A phenylalanine on a loop of the target, flanked by a valine and a lysine, is the landmark of this site, and a mostly hydrophobic surface spreads around it. The target is a NusG-like N-terminal domain-containing protein from Rhodobacterales, and the binder is a 68-residue minibinder. Every structure and outcome here is computed, and none has been checked by experiment.

Target sequence: MLSLRSAQFIAATWHLVLCKPGQNHIACRNLRGMGFDVFMPLHMSDRRRRGRLQQEPMPVFKGYVFVSAGQGAGQWHKLRSTPGVAQLIGFAGGVPAQVPASVVAGLMERCDAEGLLQPDQDFARGERIRITSGPFTDFVTTIEHVDAESRVHVLLDLLGSKARVAIDPARIARAI

Starting binder sequence: SKLKELLKRSGGSIYKEFKEELKELIDKGESFDFIVIYLWIFFLSRSSEPISLEEFKELLEEFVEELQ

Co-folded model of the target and the binder:
């Protein structure tokens, strides 16, 4: 798994494509049909359905997909007119922006078989941590769980009572 | 910071949006490496300035220091 992603994507040139609103799946299908390699990482995001808040898979980079030549190198001139595609992101003079292959490979490595990007943090239940900023700075505690938004949930002893606190991983460090 | 100037040149609403995205990513506990990638794509899609990921990371570090 890891070696395939590293080796296969080092030489690839990736670009960023903006899809028309609500047309990411159409753009992906059409670009793949032309032979392009297309990558659209997903994450679980809250969405209102039937008056209820529910999590659904949504593009991590809202409206954007990553594209490389694949077997479609001769079709680049048609990319901007492909159904579902709004824009090939680029610089002045029409030069397409390049996304480093290592960035795309790293994102792919974080995706499960369903294309869902897993938390970047390696914090896990049971790890001892120290809070490094905010009102609970220097408290040492143990992670109870990490939620879908990558917040670290802990129990803190405050004034003789336990308080449940959700803390951003950027505000903690491992305590060994 | 240079990043602040570049963002304001792209538009006042873009600068405000960028700060809001940065705050949201921090509040969600995303790693700094992911924040760099996410905001770099945000920047590329809204600016024609040719800035590499490595250069953007340095600019973002300076920007974050300035906000503190």
């Amino acid at each position: 798994m890891l070696s395939l992603r590293s080796a296969q994507f080092i030489a690839a040139t990736w670009h960023l494509v903006l899809c028309k609103p609500g047309q990411n799946h159409i753009a992906c299908r059409n670009l793949r049909g032309m032979g392009f390699d297309v990558f659209m990482p997903l994450h679980m995001s809250d969405r209102r359905r039937r008056g209820r808040l529910q999590q659904e898979p949504m593009p991590v980079f809202k409206g954007y997909v990553f594209v490389s030549a694949g077997q479609g190198a001769g079709q680049w001139h048609k990319l901007r007119s492909t159904p579902g595609v709004a824009q090939l992101i680029g610089f002045a003079g029409g030069v397409p922006a390049q996304v480093p292959a290592s960035v795309v490979a790293g994102l792919m490595e974080r995706c499960d078989a369903e294309g869902l990007l897993q938390p970047d943090q390696d914090f896990a239940r049971g790890e001892r941590i120290r809070i490094t900023s905010g009102p609970f700075t220097d408290f040492v505690t143990t992670i109870e769980h990490v939620d879908a938004e990558s917040r670290v949930h802990v129990l803190l002893d405050l004034l003789g009572s336990k308080a449940r606190v959700a803390i951003d991983p950027a505000r903690i460090a491992r305590a060994i | 910071s240079k990043l602040k100037e570049l963002l304001k040149r792209s538009g006042g609403s873009i600068y405000k949006e960028f700060k809001e995205e940065l705050k949201e990513l921090i509040d969600k506990g995303e790693s700094f490496d992911f924040i760099v990638i996410y905001l770099w794509i945000f920047f590329l899609s809204r600016s024609s300035e040719p800035i590499s990921l490595e250069e953007f990371k340095e600019l973002l570090e300076e920007f974050v220091e300035e906000l503190q």

That phenylalanine is target F61. In the starting model, the binder's third helix lies across it, touching it with F34, I37, Y38 and I41. Binder F34 also reaches target V60 and L117, I37 reaches V103, and I41 reaches L16. Binder W40 rests on target V99 and P100, S45 hydrogen-bonds to target Y64, and L44 and P50 meet target F91. Each mutant is built on the working design, the best so far, and judged against it.

Applied to the starting design, P50->I is predicted to disfavor binding. The proline lies in the loop after the third helix, against target F91. Isoleucine keeps that contact and adds target G90, so the contacts do not explain the loss. Proline restricts the backbone, and the loop may depend on that stiffness.

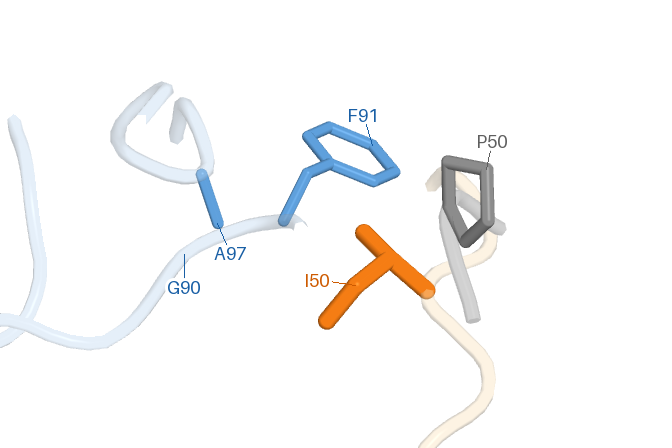
P50->I with target G90, F91 and A97, showing the old side chain in gray, the new one in orange and the target's residues in blue. Throughout, dashed lines are the polar contacts of just the one model drawn; the text follows the consensus of the predictions, so the two can differ.

The computed effect of F34->Y on binding is a large reduction. Binder F34 fits among target V60, F61 and L117, whereas the tyrosine mutant cannot be placed reliably on the target. The only addition is a hydroxyl, which is probably costly to bury among these nonpolar side chains.

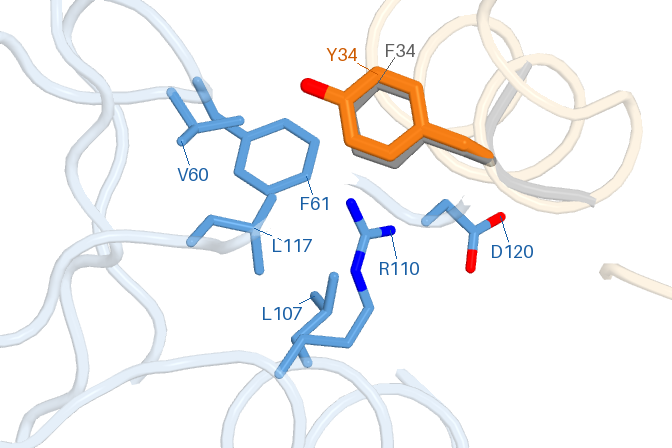
F34->Y, laid onto the earlier design's pose, with target V60, F61, L107, R110, L117 and D120.

For L44->W, the predicted result is a heavy loss of binding. The leucine, late in the third helix, lies against target F91. With tryptophan the model finds no trustworthy arrangement of the complex. An indole ring might seem a natural partner for phenylalanine, but it is likely too bulky for this space.

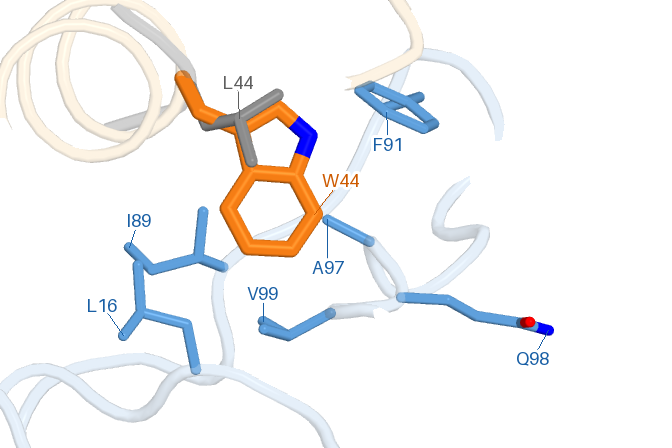
L44->W, laid onto the earlier design's pose, with target L16, I89, F91, A97, Q98 and V99.

The L44->I mutant outperforms the working design in predicted binding. Isoleucine retains target F91 and also reaches target L16, as the binder shifts on the surface. The two side chains are isomers, so the gain probably comes from shape, with a branch nearer the backbone fitting this spot better. The mutation is carried forward.

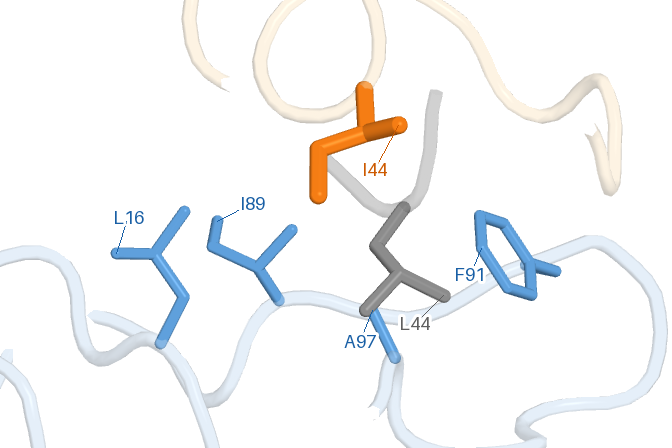
L44->I with target L16, I89, F91 and A97.

The model suggests that I37->L leaves affinity about where it was. In the working design, this third-helix isoleucine touches target V103, and leucine extends to F61 and L107 as well. The binder moves again: its I41 gains target Y64, I44 gains I89 and L53 gains V103, while W40 loses P100. A wider spread of contacts need not mean a better fit, and I37 stays.

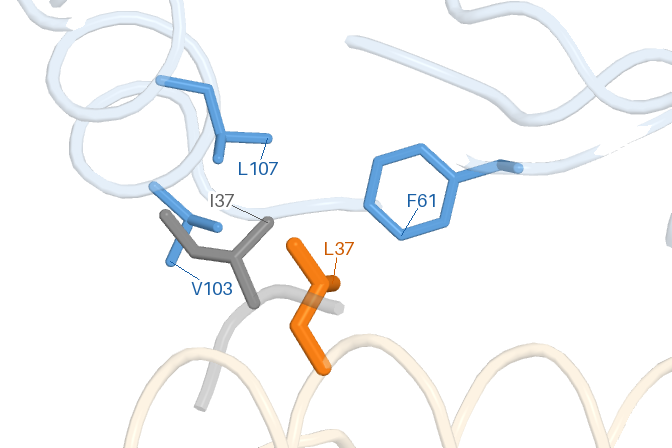
I37->L with target F61, V103 and L107.

I44->R is predicted to disfavor binding strongly. Arginine still lies against target F91 but gives up L16, and the binder repositions, bringing its I41 to target Y64 and L53 to V103. Those additions evidently do not compensate. A charged group is probably ill-suited to a nonpolar patch where it finds no acidic partner.

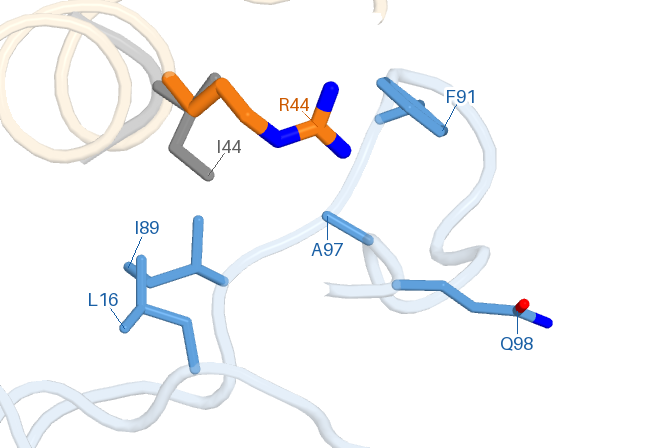
I44->R with target L16, I89, F91, A97 and Q98.

The modelled effect of Y38->I is a steep drop in binding. The tyrosine, midway along the third helix, leans on target F61, and without it no dependable pose emerges. Isoleucine is hydrophobic too, but shorter and not flat, so it may be unable to cover F61 as a ring does.

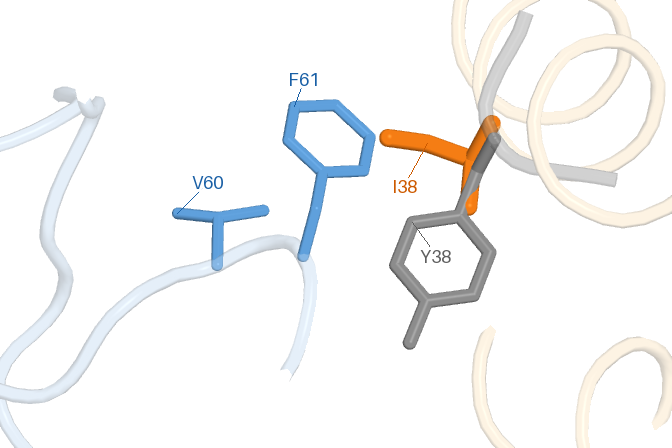
Y38->I with target V60 and F61.

With Y38->L + E65->K, the prediction is a large loss of binding relative to the working design. Leucine does maintain contact with target F61, and binder I41 picks up target Y64. Binder position 65, in the fourth helix, has no stable contact with the target as either glutamate or lysine. Losing the ring at 38 would agree with the isoleucine result, but the charge reversal comes with it and their effects cannot be separated.

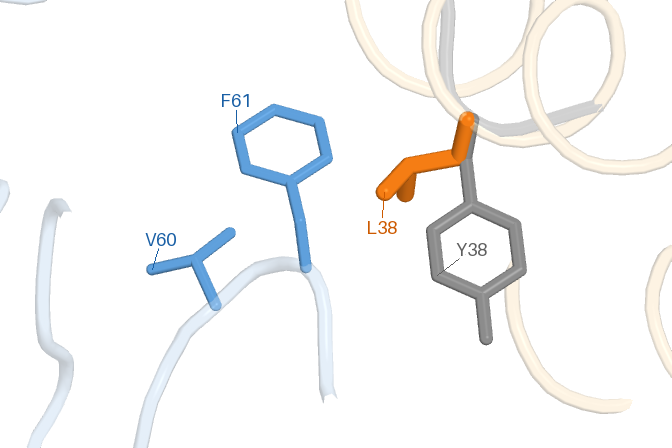
Y38->L, with the old binder laid onto the new pose, beside target V60 and F61.

The I51->L + E61->N mutant is predicted to bind better than the working design. Binder I51, in the loop, only grazes target F91, and its replacement has no lasting contact. Binder position 61, in the fourth helix, has none before or after. The contacts offer no explanation, and neither mutation can be credited alone. Both enter the working design.

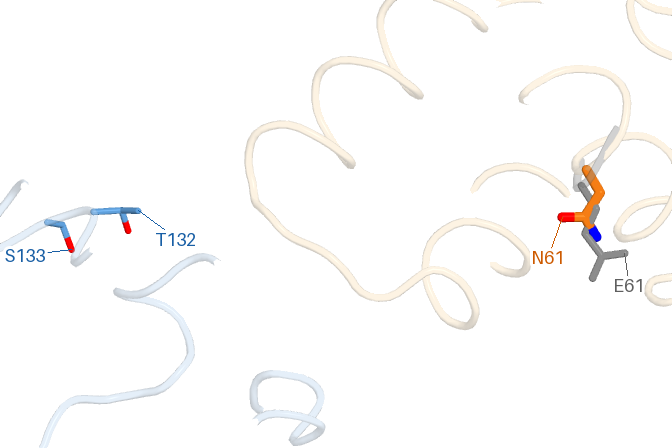
Binder E61->N with target T132 and S133.

The model puts affinity lower than before for Y38->F. Phenylalanine keeps the ring against target F61 and adds V60, while binder S45 loses its hydrogen bond to target Y64. The decline is milder than with isoleucine, consistent with a ring being useful here. Tyrosine's hydroxyl appears to contribute too, though the contacts do not show how.

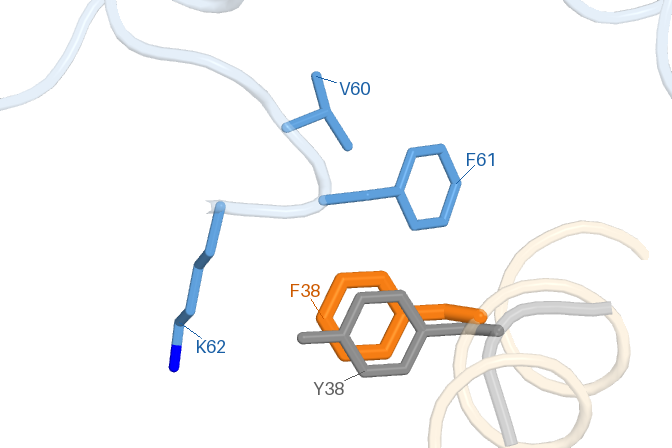
Y38->F with target V60, F61 and K62.

Applied to the working design, S31->G + L53->E sharply disfavors predicted binding. Binder S31, in the loop before the third helix, sits against target D120 and hydrogen-bonds to it, while L53, in the fourth helix, brushes target V103. The mutant has no convincing pose. Glycine removes a hydroxyl and loosens the backbone, and glutamate puts a charge near a nonpolar surface, so either or both could be responsible.

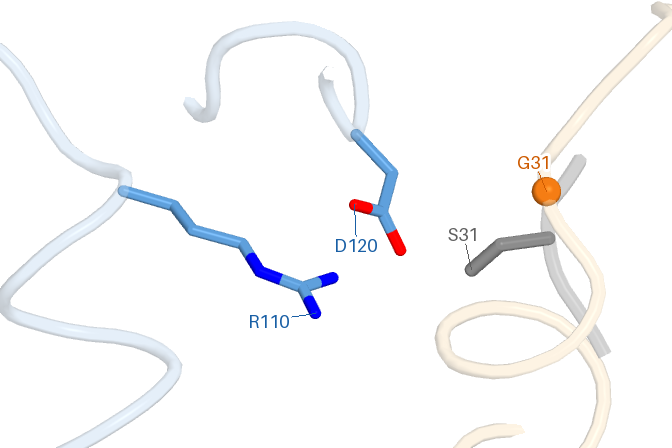
S31->G, laid onto the earlier design's pose, with target R110 and D120.

The computed effect of P50->I, now made on the updated working design, is a large reduction in binding. Both side chains touch target F91, so the contacts again say little. Seeing a loss in two backgrounds strengthens the inference that proline matters for the shape of the loop.

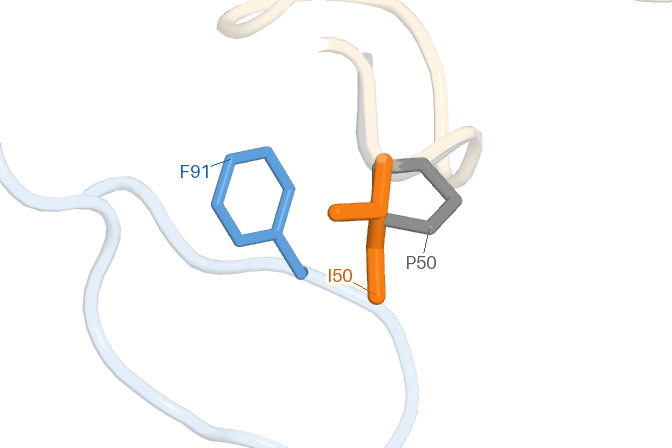
P50->I, with the old binder laid onto the new pose, beside target F91.

For S48->P, predicted binding is roughly at parity with the working design. Serine and proline alike only skim target F91 and A92 from the same loop. This peripheral position seems to tolerate a stiffer backbone without profiting from it, and the serine remains.

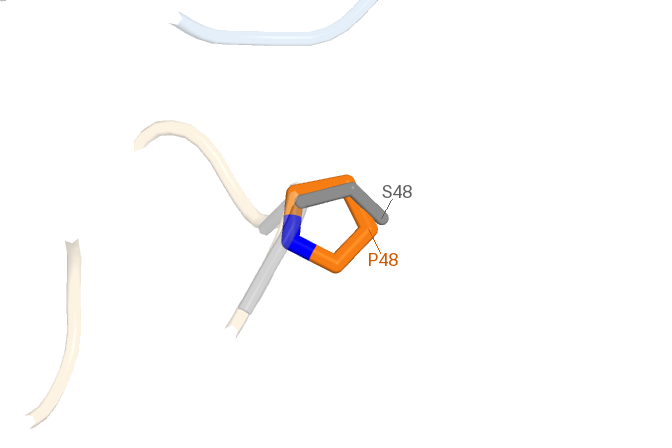
S48->P, with the old binder laid onto the new pose and no target residue near enough to draw.

The I44->L mutant falls far short of the working design in modelled binding. Restoring the original leucine keeps target F91 but loses L16, mirroring the earlier gain. Of the residues tried here, only isoleucine is seen reaching L16, which suggests that exact shape matters beyond hydrophobicity.

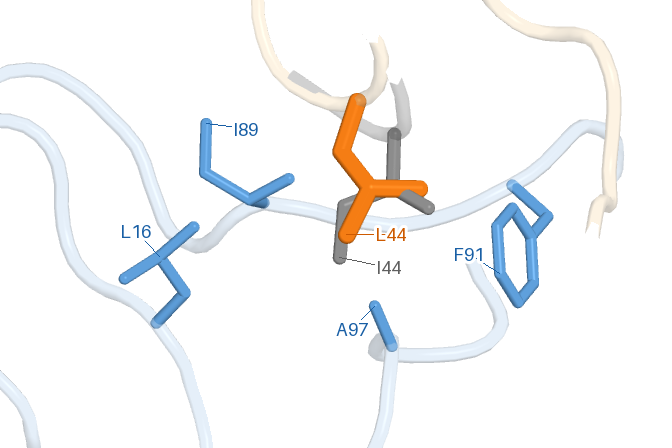
I44->L with target L16, I89, F91 and A97.

The model suggests that I37->P leaves affinity much lower. Isoleucine now touches target F61 and V103, and proline holds only V103. Binder L53 gains target P100, but the salt bridge from binder E21 to target K62 disappears. Proline lacks the amide hydrogen a helix needs, so it probably distorts the main binding helix, something the tolerated leucine would not do.

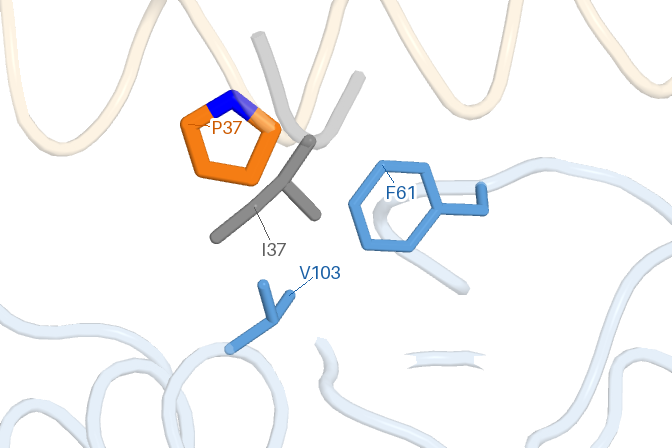
I37->P with target F61 and V103.

L53->F is predicted to favor binding. Where leucine hardly reaches target V103 from the fourth helix, phenylalanine settles against both V103 and P100, plausibly filling spare room with its ring. Elsewhere, binder E30 forms a salt bridge with target R110, I37 gains target F66, and W40 trades P100 for A97. The gain comes despite the loss of the E21 salt bridge to target K62 and the S45 hydrogen bond to target Y64, so neither looks essential. F53 joins the working design.

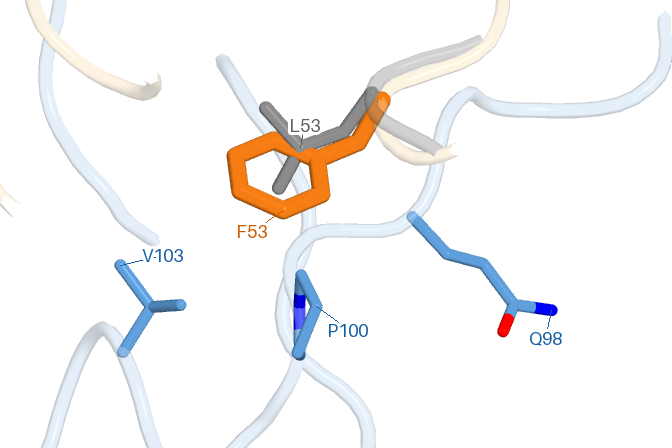
L53->F, with the old binder laid onto the new pose, beside target Q98, P100 and V103.

The predicted effect of I26->Y + G29->Y is a severe reduction in binding. Binder I26, in the second helix, rests on target I176, a contact tyrosine does not sustain. Binder G29, in the following loop, lightly touches target A173 and R174, whereas its replacement meets target H43. Binder E21 and Y38 gain polar links to target K62, and I37 gains L107. However, E30 loses target R110, F34 loses V60 and I37 loses F66. Added bulk may disturb how this end of the binder sits, though the blame cannot be assigned to one tyrosine.

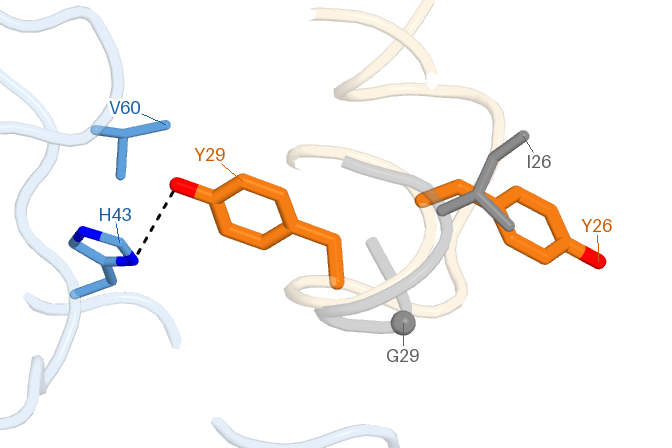
I26->Y + G29->Y, with the old binder laid onto the new pose, beside target H43 and V60.

The best design overall carries L44->I + I51->L + L53->F + E61->N. It is predicted to bind far better than the starting design, and its interface is modelled with confidence.

Final binder sequence: SKLKELLKRSGGSIYKEFKEELKELIDKGESFDFIVIYLWIFFISRSSEPLSFEEFKELLNEFVEELQ

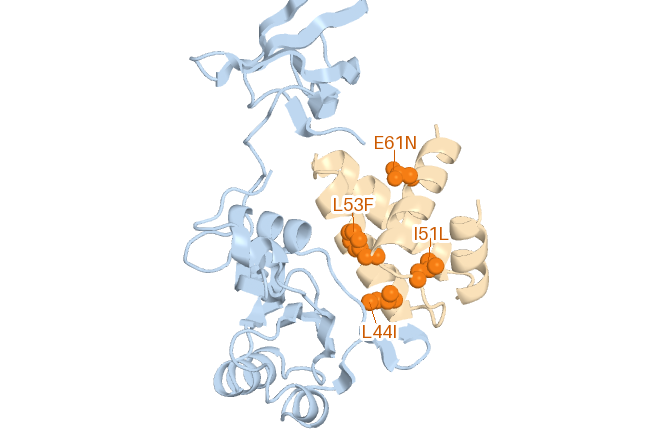
The final complex, with the target in pale blue, the binder in pale orange and side chains that differ from the start as orange spheres.

The predictions favor an unbroken, hydrophobic helix across target F61 and its neighbors. On the binder, that means phenylalanine at 34 against target V60, L107 and L117, isoleucine or leucine at 37 near F61 and V103, and tyrosine at 38 over V60 and F61. Binder W40 and I41 complete this face, with I41 meeting target L16, F61, Y64 and F66, although neither was varied. Isoleucine is the preferred residue at 44, even though it is not among the firm contacts in the final model.

Around that core, the predictions favor proline at binder position 50 beside target F91 and phenylalanine at 53 against target P100 and V103. The final model also gathers binder I26, F32, I35 and V64 around target I176 and pairs binder E30 with target R110. Binder R46 lies near the like-charged target K62, a possible liability that is untested. The changes to avoid are a hydroxyl on the ring at 34, proline at 37, loss of the tyrosine at 38, a large ring, positive charge or leucine at 44, and isoleucine in place of the proline at 50.